User: The target is the carrier domain of probable polyketide synthase 8/35 from Dictyostelium discoideum.

Target sequence: IGNKNIDELFIEKVSELFSTDQSRINKNLRLIDYGADSLIIVQLKNWIDKEIGINLITIKQLQNNTINISIKMILNSL

Starting minibinder: SMREKFRKLFIKYFKEKAKEHPNLKVSDETIESLADFLLDDIIREYKESGDPEEIEETFEFFIDGEDLDITQDLKILVND

Predicted starting complex, target first:
Amino acid sequence: IGNKNIDELFIEKVSELFSTDQSRINKNLRLIDYGADSLIIVQLKNWIDKEIGINLITIKQLQNNTINISIKMILNSL
Amino acid sequence: SMREKFRKLFIKYFKEKAKEHPNLKVSDETIESLADFLLDDIIREYKESGDPEEIEETFEFFIDGEDLDITQDLKILVND
Repeated sequence: IGNKNIDELFIEKVSELFSTDQSRINKNLRLIDYGADSLIIVQLKNWIDKEIGINLITIKQLQNNTINISIKMILNSL
Repeated sequence: SMREKFRKLFIKYFKEKAKEHPNLKVSDETIESLADFLLDDIIREYKESGDPEEIEETFEFFIDGEDLDITQDLKILVND
């Protein structure tokens, strides 16, 4: 991960998956509030496992928690 | 095999969902890789939790099939 903040990487990936601007991401909403479906969630989980760390957060946690809480869960599992 | 049964279901489901996300341009190879990844992840979570209801709820999110009874099939999948 090196010199980038995990929150910046996470938001960048989320904006990519939704084809939207990072500035439009409200960190106090859940991914499902943005209309995330199973394909988006599994891609995000796969990306987290590959790029940040394996099994730091579950699919159910990603679906049910806000973006801010998901980032906090990832950081706390490091 | 039960694993192959679920793999085909996830591939079918992800192909249908990819039509709803044309901007993502998800290849068939990526869909197959995601299906395999999801299977490994579900099996791992079932073995760690031991709670089939939690795993069933996760699986239903991916299949979007309210009439599908997967409980026994999941038990077979994990106990292989």

Model: All structures and binding outcomes here are computed predictions, not measurements.

User: The first variant changes the binder's F to I at position 14 and E to S at position 45. F14, in helix 1, rests against target L39 and V42, and E45, in helix 2, against target T58. Tighter or looser binding?

Model: Looser, by prediction. I14 only grazes target L39, and S45 has no lasting contact. Lost hydrophobic packing is a plausible cause, though either mutation could contribute.

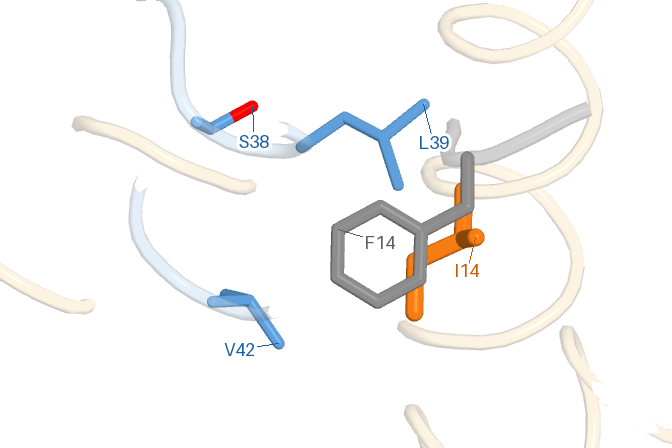
F to I at position 14 near target S38, L39 and V42, with the old side chain gray, the new one orange and target residues blue. Throughout, dashed lines are the polar contacts of just the one model drawn; the text counts only contacts that most of the models share.

User: In helix 3, E54 brushes target K60 and E57 forms a salt bridge with it. Which way does binding move with E to F at position 54 and E to V at position 57?

Model: Sharply downward, in the prediction. No reliable bound arrangement emerges, so the new contacts are unknown. Removing both acids probably leaves target K60 without a charge partner.

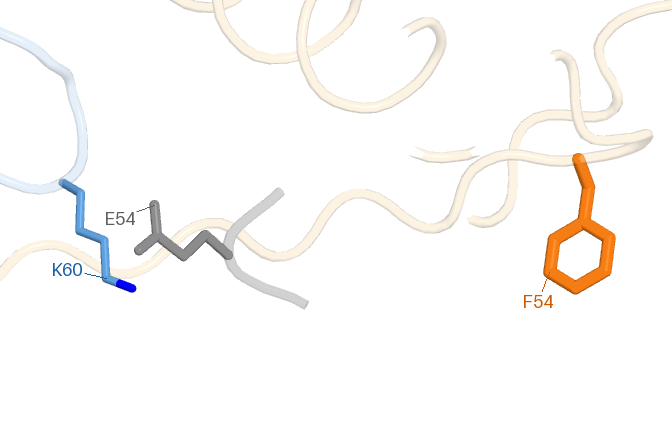
E to F at position 54 near target K60, with the variant overlaid on the current lead's pose.

User: L34, in helix 2, touches target V42, Q43 and N46. Does L to V at position 34, with E to M at position 57, the partner of target K60, make a weaker or stronger binder?

Model: Much weaker, the predictions suggest. Again the binder cannot be placed with confidence. Valine has less reach and methionine cannot form a salt bridge, so both may hurt.

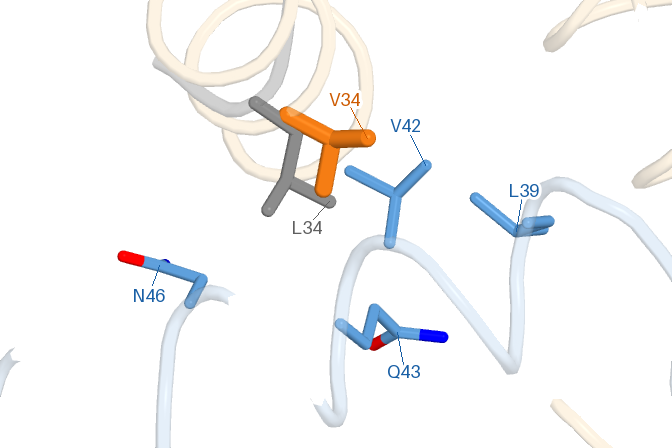
L to V at position 34 near target L39, V42, Q43 and N46.

User: Binder loop residue H21 hydrogen-bonds to target D37 and touches I40. How would you describe the impact of H to F at position 21?

Model: Negative, as modelled. F21 still lies against target D37, but the hydrogen bond and its I40 contact are gone. A nonpolar ring probably suits that carboxylate poorly.

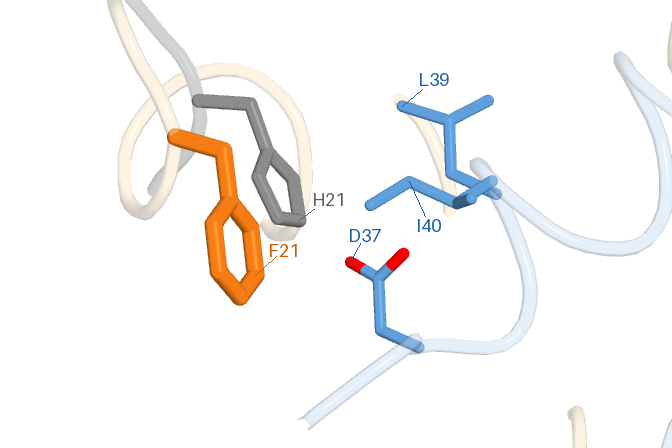
H to F at position 21 near target D37, L39 and I40.

User: A18, in helix 1, just reaches target L39. Would the binder lose grip with A to V at position 18?

Model: No, its predicted grip stays about the same. V18 sits more fully against target L39, but binder L24 leaves target L17, so small gains and losses may cancel.

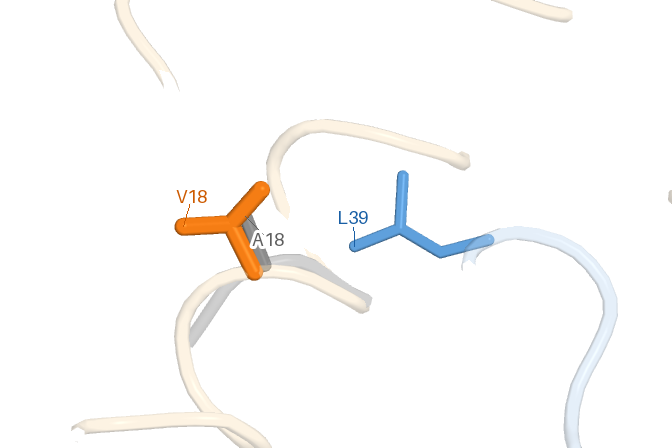
A to V at position 18 near target L39.

User: H21 bonds to target D37, while D41, in helix 2, pairs with target K45 near D49. Would you expect H to K at position 21 and D to E at position 41 to loosen the hold?

Model: No, the expected hold is essentially unchanged. K21 forms a salt bridge with target D37. E41 keeps its bridge and reaches target I59, but remains near the like-charged D49. Binder F61 loses contact with target I41, perhaps offsetting the gains.

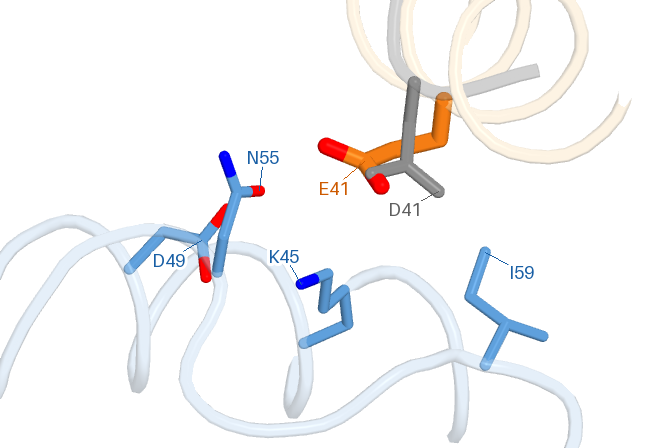
D to E at position 41 near target K45, D49, N55 and I59.

User: Binder loop residue V26 skims target L39 and Q43, and E45 meets target T58. Tighter or looser after V to I at position 26 and E to Q at position 45?

Model: Neither, really, as computed. I26 settles against target L39 and Q45 keeps the T58 contact, suggesting that position 45 can do without a negative charge.

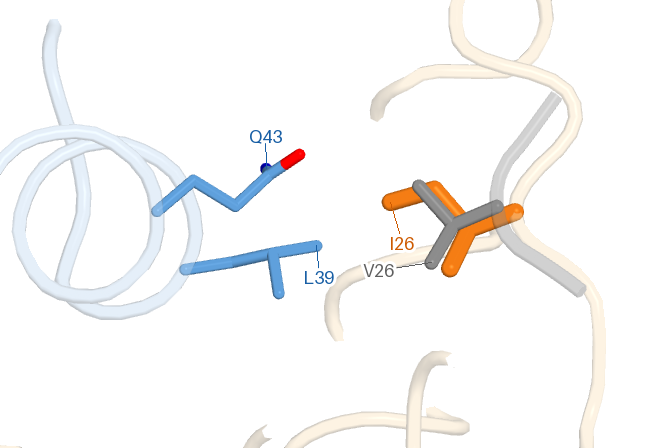
V to I at position 26 near target L39 and Q43.

User: Which way does binding go with only E to K at position 45, beside target T58?

Model: Downward: predicted binding deteriorates. K45 scarcely reaches target T58. Losing that contact, which glutamine preserves, may be the cost, and the reversed charge could add to it.

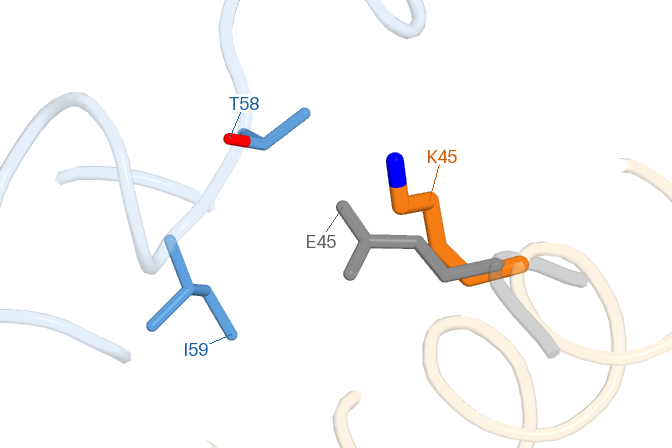
E to K at position 45 near target T58 and I59.

User: In the binder's loop, H21 contacts target D37 and I40, and N23 grazes target S19. Do H to R at position 21 and N to K at position 23 make a weaker or stronger partner?

Model: Stronger, it appears from the prediction, and this variant replaces the starting design as the current lead. R21 forms a salt bridge with target D37, hydrogen-bonds to the G35 backbone and still touches I40. K23 rests on target S19, while binder L24 gains target I40 and binder E54 closes on target K60. Arginine's ability to engage an acid and a backbone together may explain the gain, though the two mutations are not separated.

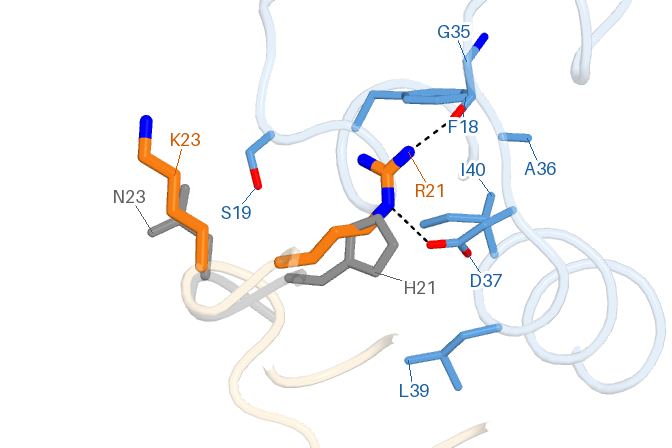
H to R at position 21 and N to K at position 23 near target F18, S19, G35, D37 and I40.

User: What is the impact of R to L at position 21, replacing the side chain that meets target G35, D37 and I40?

Model: Strongly negative, by prediction. L21 retains only the contact with target I40. This single mutation shows that arginine matters to the current lead, most likely through its salt bridge and hydrogen bond.

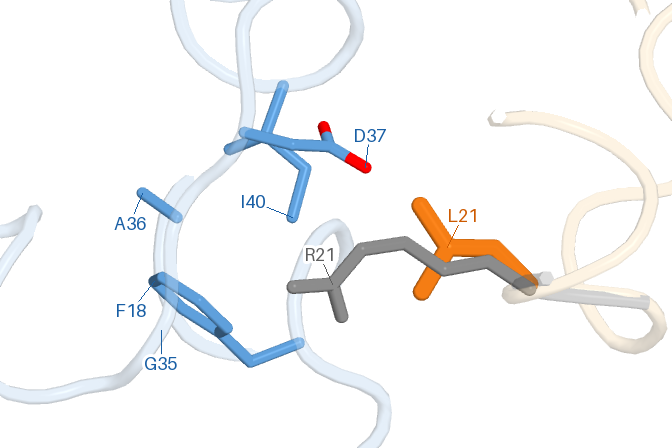
R to L at position 21 near target G35, D37 and I40.

User: E20, in helix 1, sits near the like-charged target D37, which R21 pairs with. Would E to F at position 20 and R to E at position 21 cost grip?

Model: Yes, the modelled grip loosens. F20 finds no stable contact, and E21 puts a negative charge beside target D37, probably turning attraction into repulsion. Removing the acid at position 20 might soften the loss.

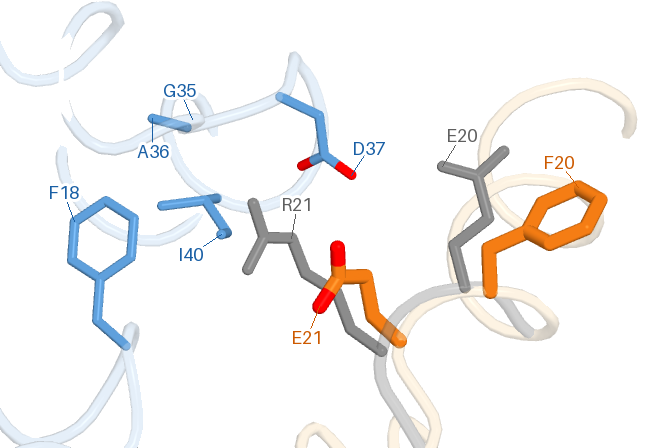
R to E at position 21 and E to F at position 20 near target G35, D37 and I40.

User: F37, in helix 2, lies across target V42, K45, N46 and D49. Would you expect F to E at position 37 to loosen the hold?

Model: Yes, it is predicted to loosen. E37 hydrogen-bonds to target N46 and forms a salt bridge with K50, but gives up V42, K45 and D49. The new polar links apparently cannot replace the ring's broad packing.

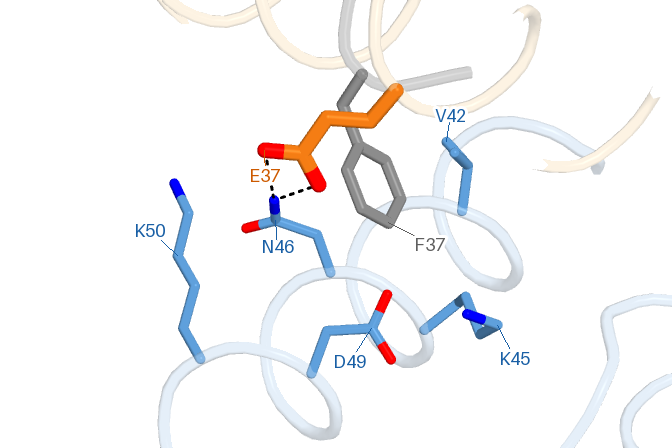
F to E at position 37 near target V42, K45, N46, D49 and K50.

User: Binder F59, in helix 3, has no consistent target contact. Tighter or looser after F to L at position 59?

Model: Tighter, as computed, so L59 joins R21 and K23 in the current lead. Leucine makes no consistent target contact either, so the contacts do not explain the gain.

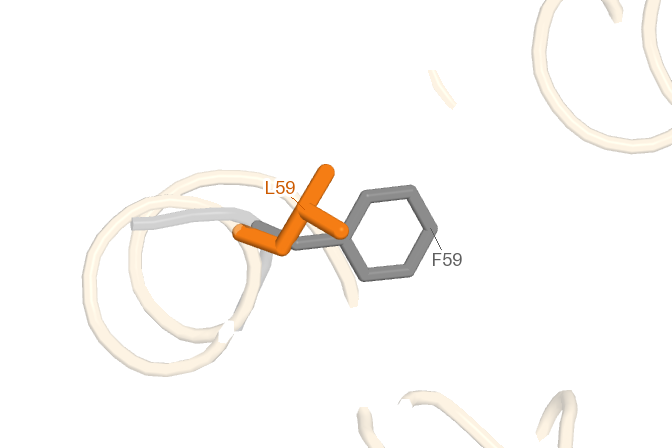
F to L at position 59, with no target residue close enough to draw.

User: Y13, in helix 1, has no lasting target contact in the current lead. Which way does Y to H at position 13 move binding?

Model: There is no clear predicted change. H13 hydrogen-bonds to target S38, but binder F14 loses that same residue and binder R44 loses its bond to target N55, possibly an even trade.

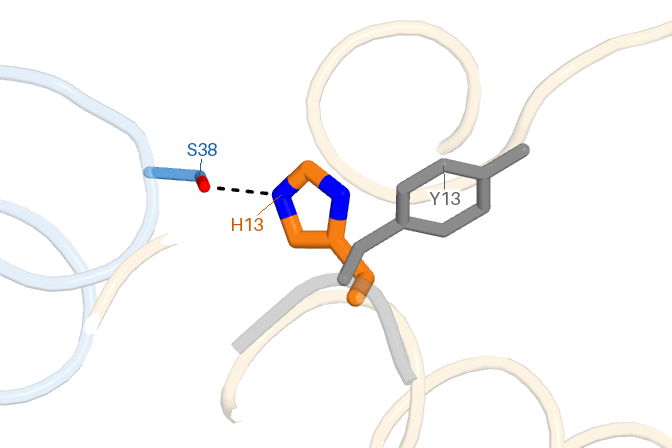
Y to H at position 13 near target S38.

User: L34 touches target V42, Q43 and N46, and F61, in helix 3, covers target D37, S38, I41 and Q63. Weaker or stronger with L to N at position 34 and F to Q at position 61?

Model: Far weaker, according to the prediction. N34 hydrogen-bonds to target N46, and Q61 to target S38 and Q63, but the ring's packing disappears. The amides probably repay too little of the lost nonpolar burial, though neither mutation can be blamed alone.

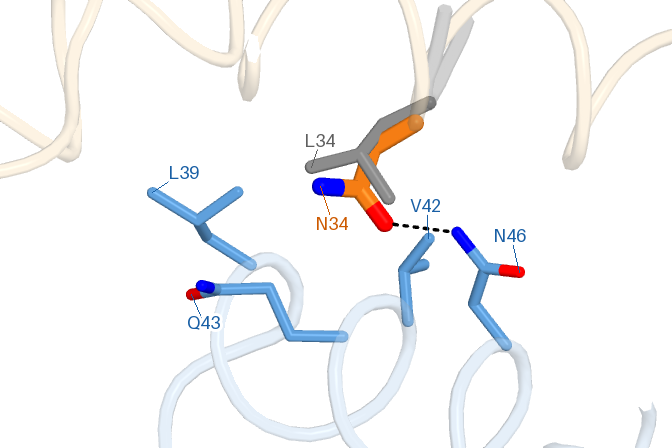
L to N at position 34 near target L39, V42, Q43 and N46.

User: E53, in helix 3, makes no regular contact with the target. How would you describe the impact of E to Q at position 53?

Model: Negligible, as modelled. Q53 also stays clear of the target, which is probably why losing the charge matters little.

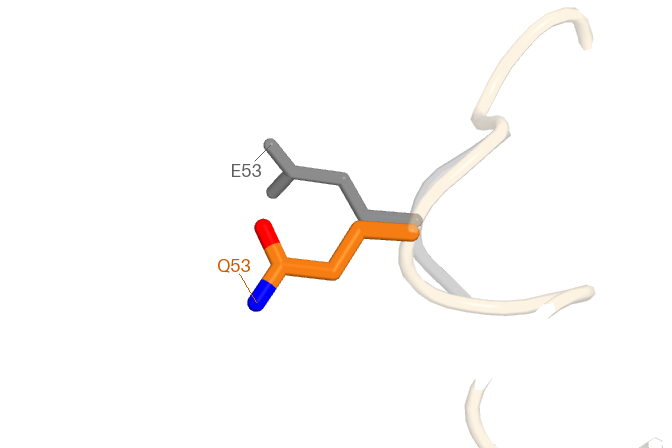
E to Q at position 53, with no target residue close enough to draw.

User: R21 engages target G35, D37 and I40, and E45 touches target T58. Would the binder lose grip with R to Q at position 21 and E to D at position 45?

Model: Yes, its predicted grip loosens. Q21 hydrogen-bonds to target D37 and touches I40, but lacks the salt bridge and backbone bond. The shorter D45 only brushes target N55 and T58. Both losses may count.

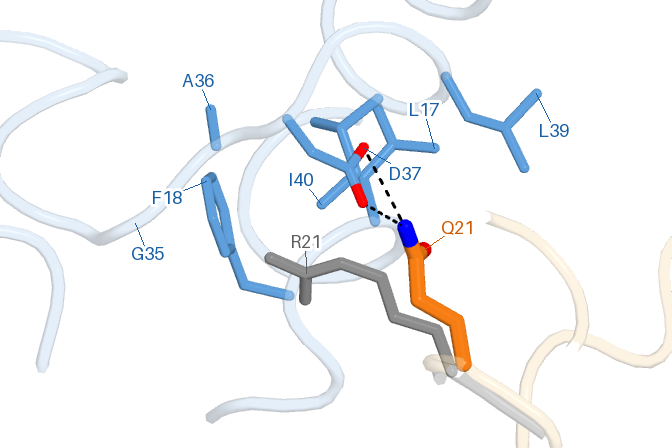
R to Q at position 21 near target G35, D37 and I40.

User: With R21 bridging to target D37 and V26 skimming target L39 and Q43, would you expect R to A at position 21 and V to L at position 26 to loosen the hold?

Model: Yes, the computed hold loosens greatly. L26 fits against target L39 and Q43, but A21 has no sustained contact. The added packing seems far too little to replace arginine.

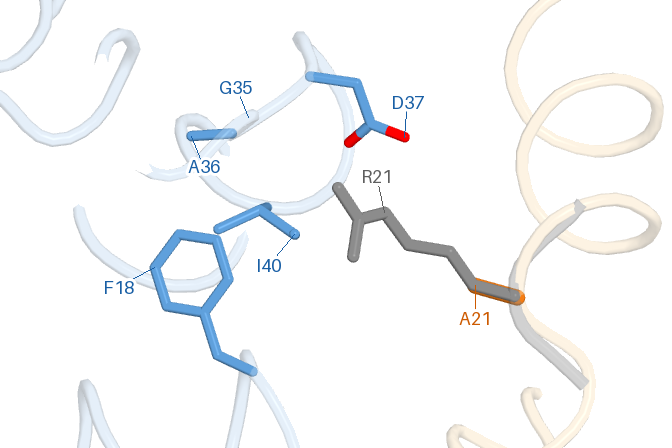
R to A at position 21 near target G35, D37 and I40.

User: Neither Y13 nor E53 steadily touches the target. Tighter or looser with Y to H at position 13 and E to Q at position 53 together?

Model: Neither, by prediction, just as for each alone. H13 again bonds to target S38 while binder F14 loses it, and Q53 stays clear. Binder R44 trades its bond to target N55 for a salt bridge with D49, and binder E48 bonds to N55 instead. These exchanges appear to balance.

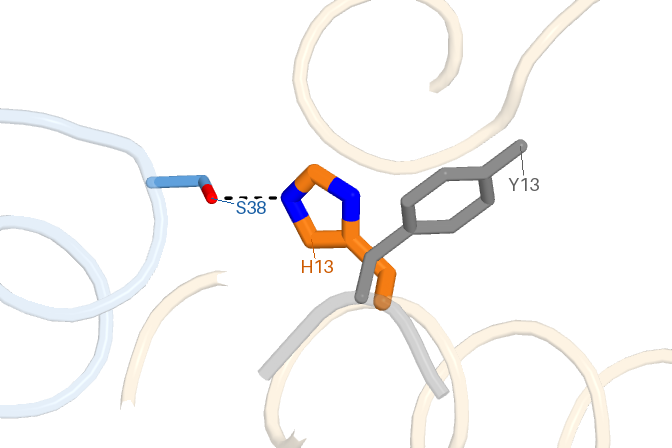
Y to H at position 13 near target S38.

User: Which design comes out best overall, and what does this target want from a binder?

Model: The best predicted binder carries H to R at position 21, N to K at position 23 and F to L at position 59.

Its sequence: SMREKFRKLFIKYFKEKAKERPKLKVSDETIESLADFLLDDIIREYKESGDPEEIEETLEFFIDGEDLDITQDLKILVND

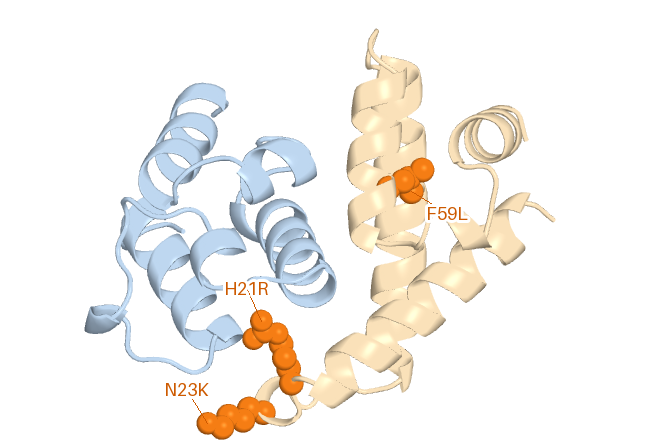
The whole complex, with the target pale blue, the binder pale orange and side chains that differ from the start as orange spheres.

The predictions favor large nonpolar side chains over the target's helical surface from S38 to N46, supplied by binder F14, L34, F37 and F61, alongside the untested L38 and F62. The evidence is cleanest for F37, since F14, L34 and F61 change only in pairs with other mutations.

Around that patch, they favor arginine at position 21 for target D37 and the G35 backbone, with K23 accompanying it against target S19. They also favor glutamate or glutamine at position 45 to reach target T58, and probably an acid at position 57 for target K60. Either acid at position 41 pairs with target K45. Leucine is preferred at position 59 for reasons the contacts do not reveal.

The modelled results argue against nonpolar or acidic residues at position 21, lysine at position 45, stripping the acids that face target K60, and trading broad hydrophobic packing for a few polar bonds.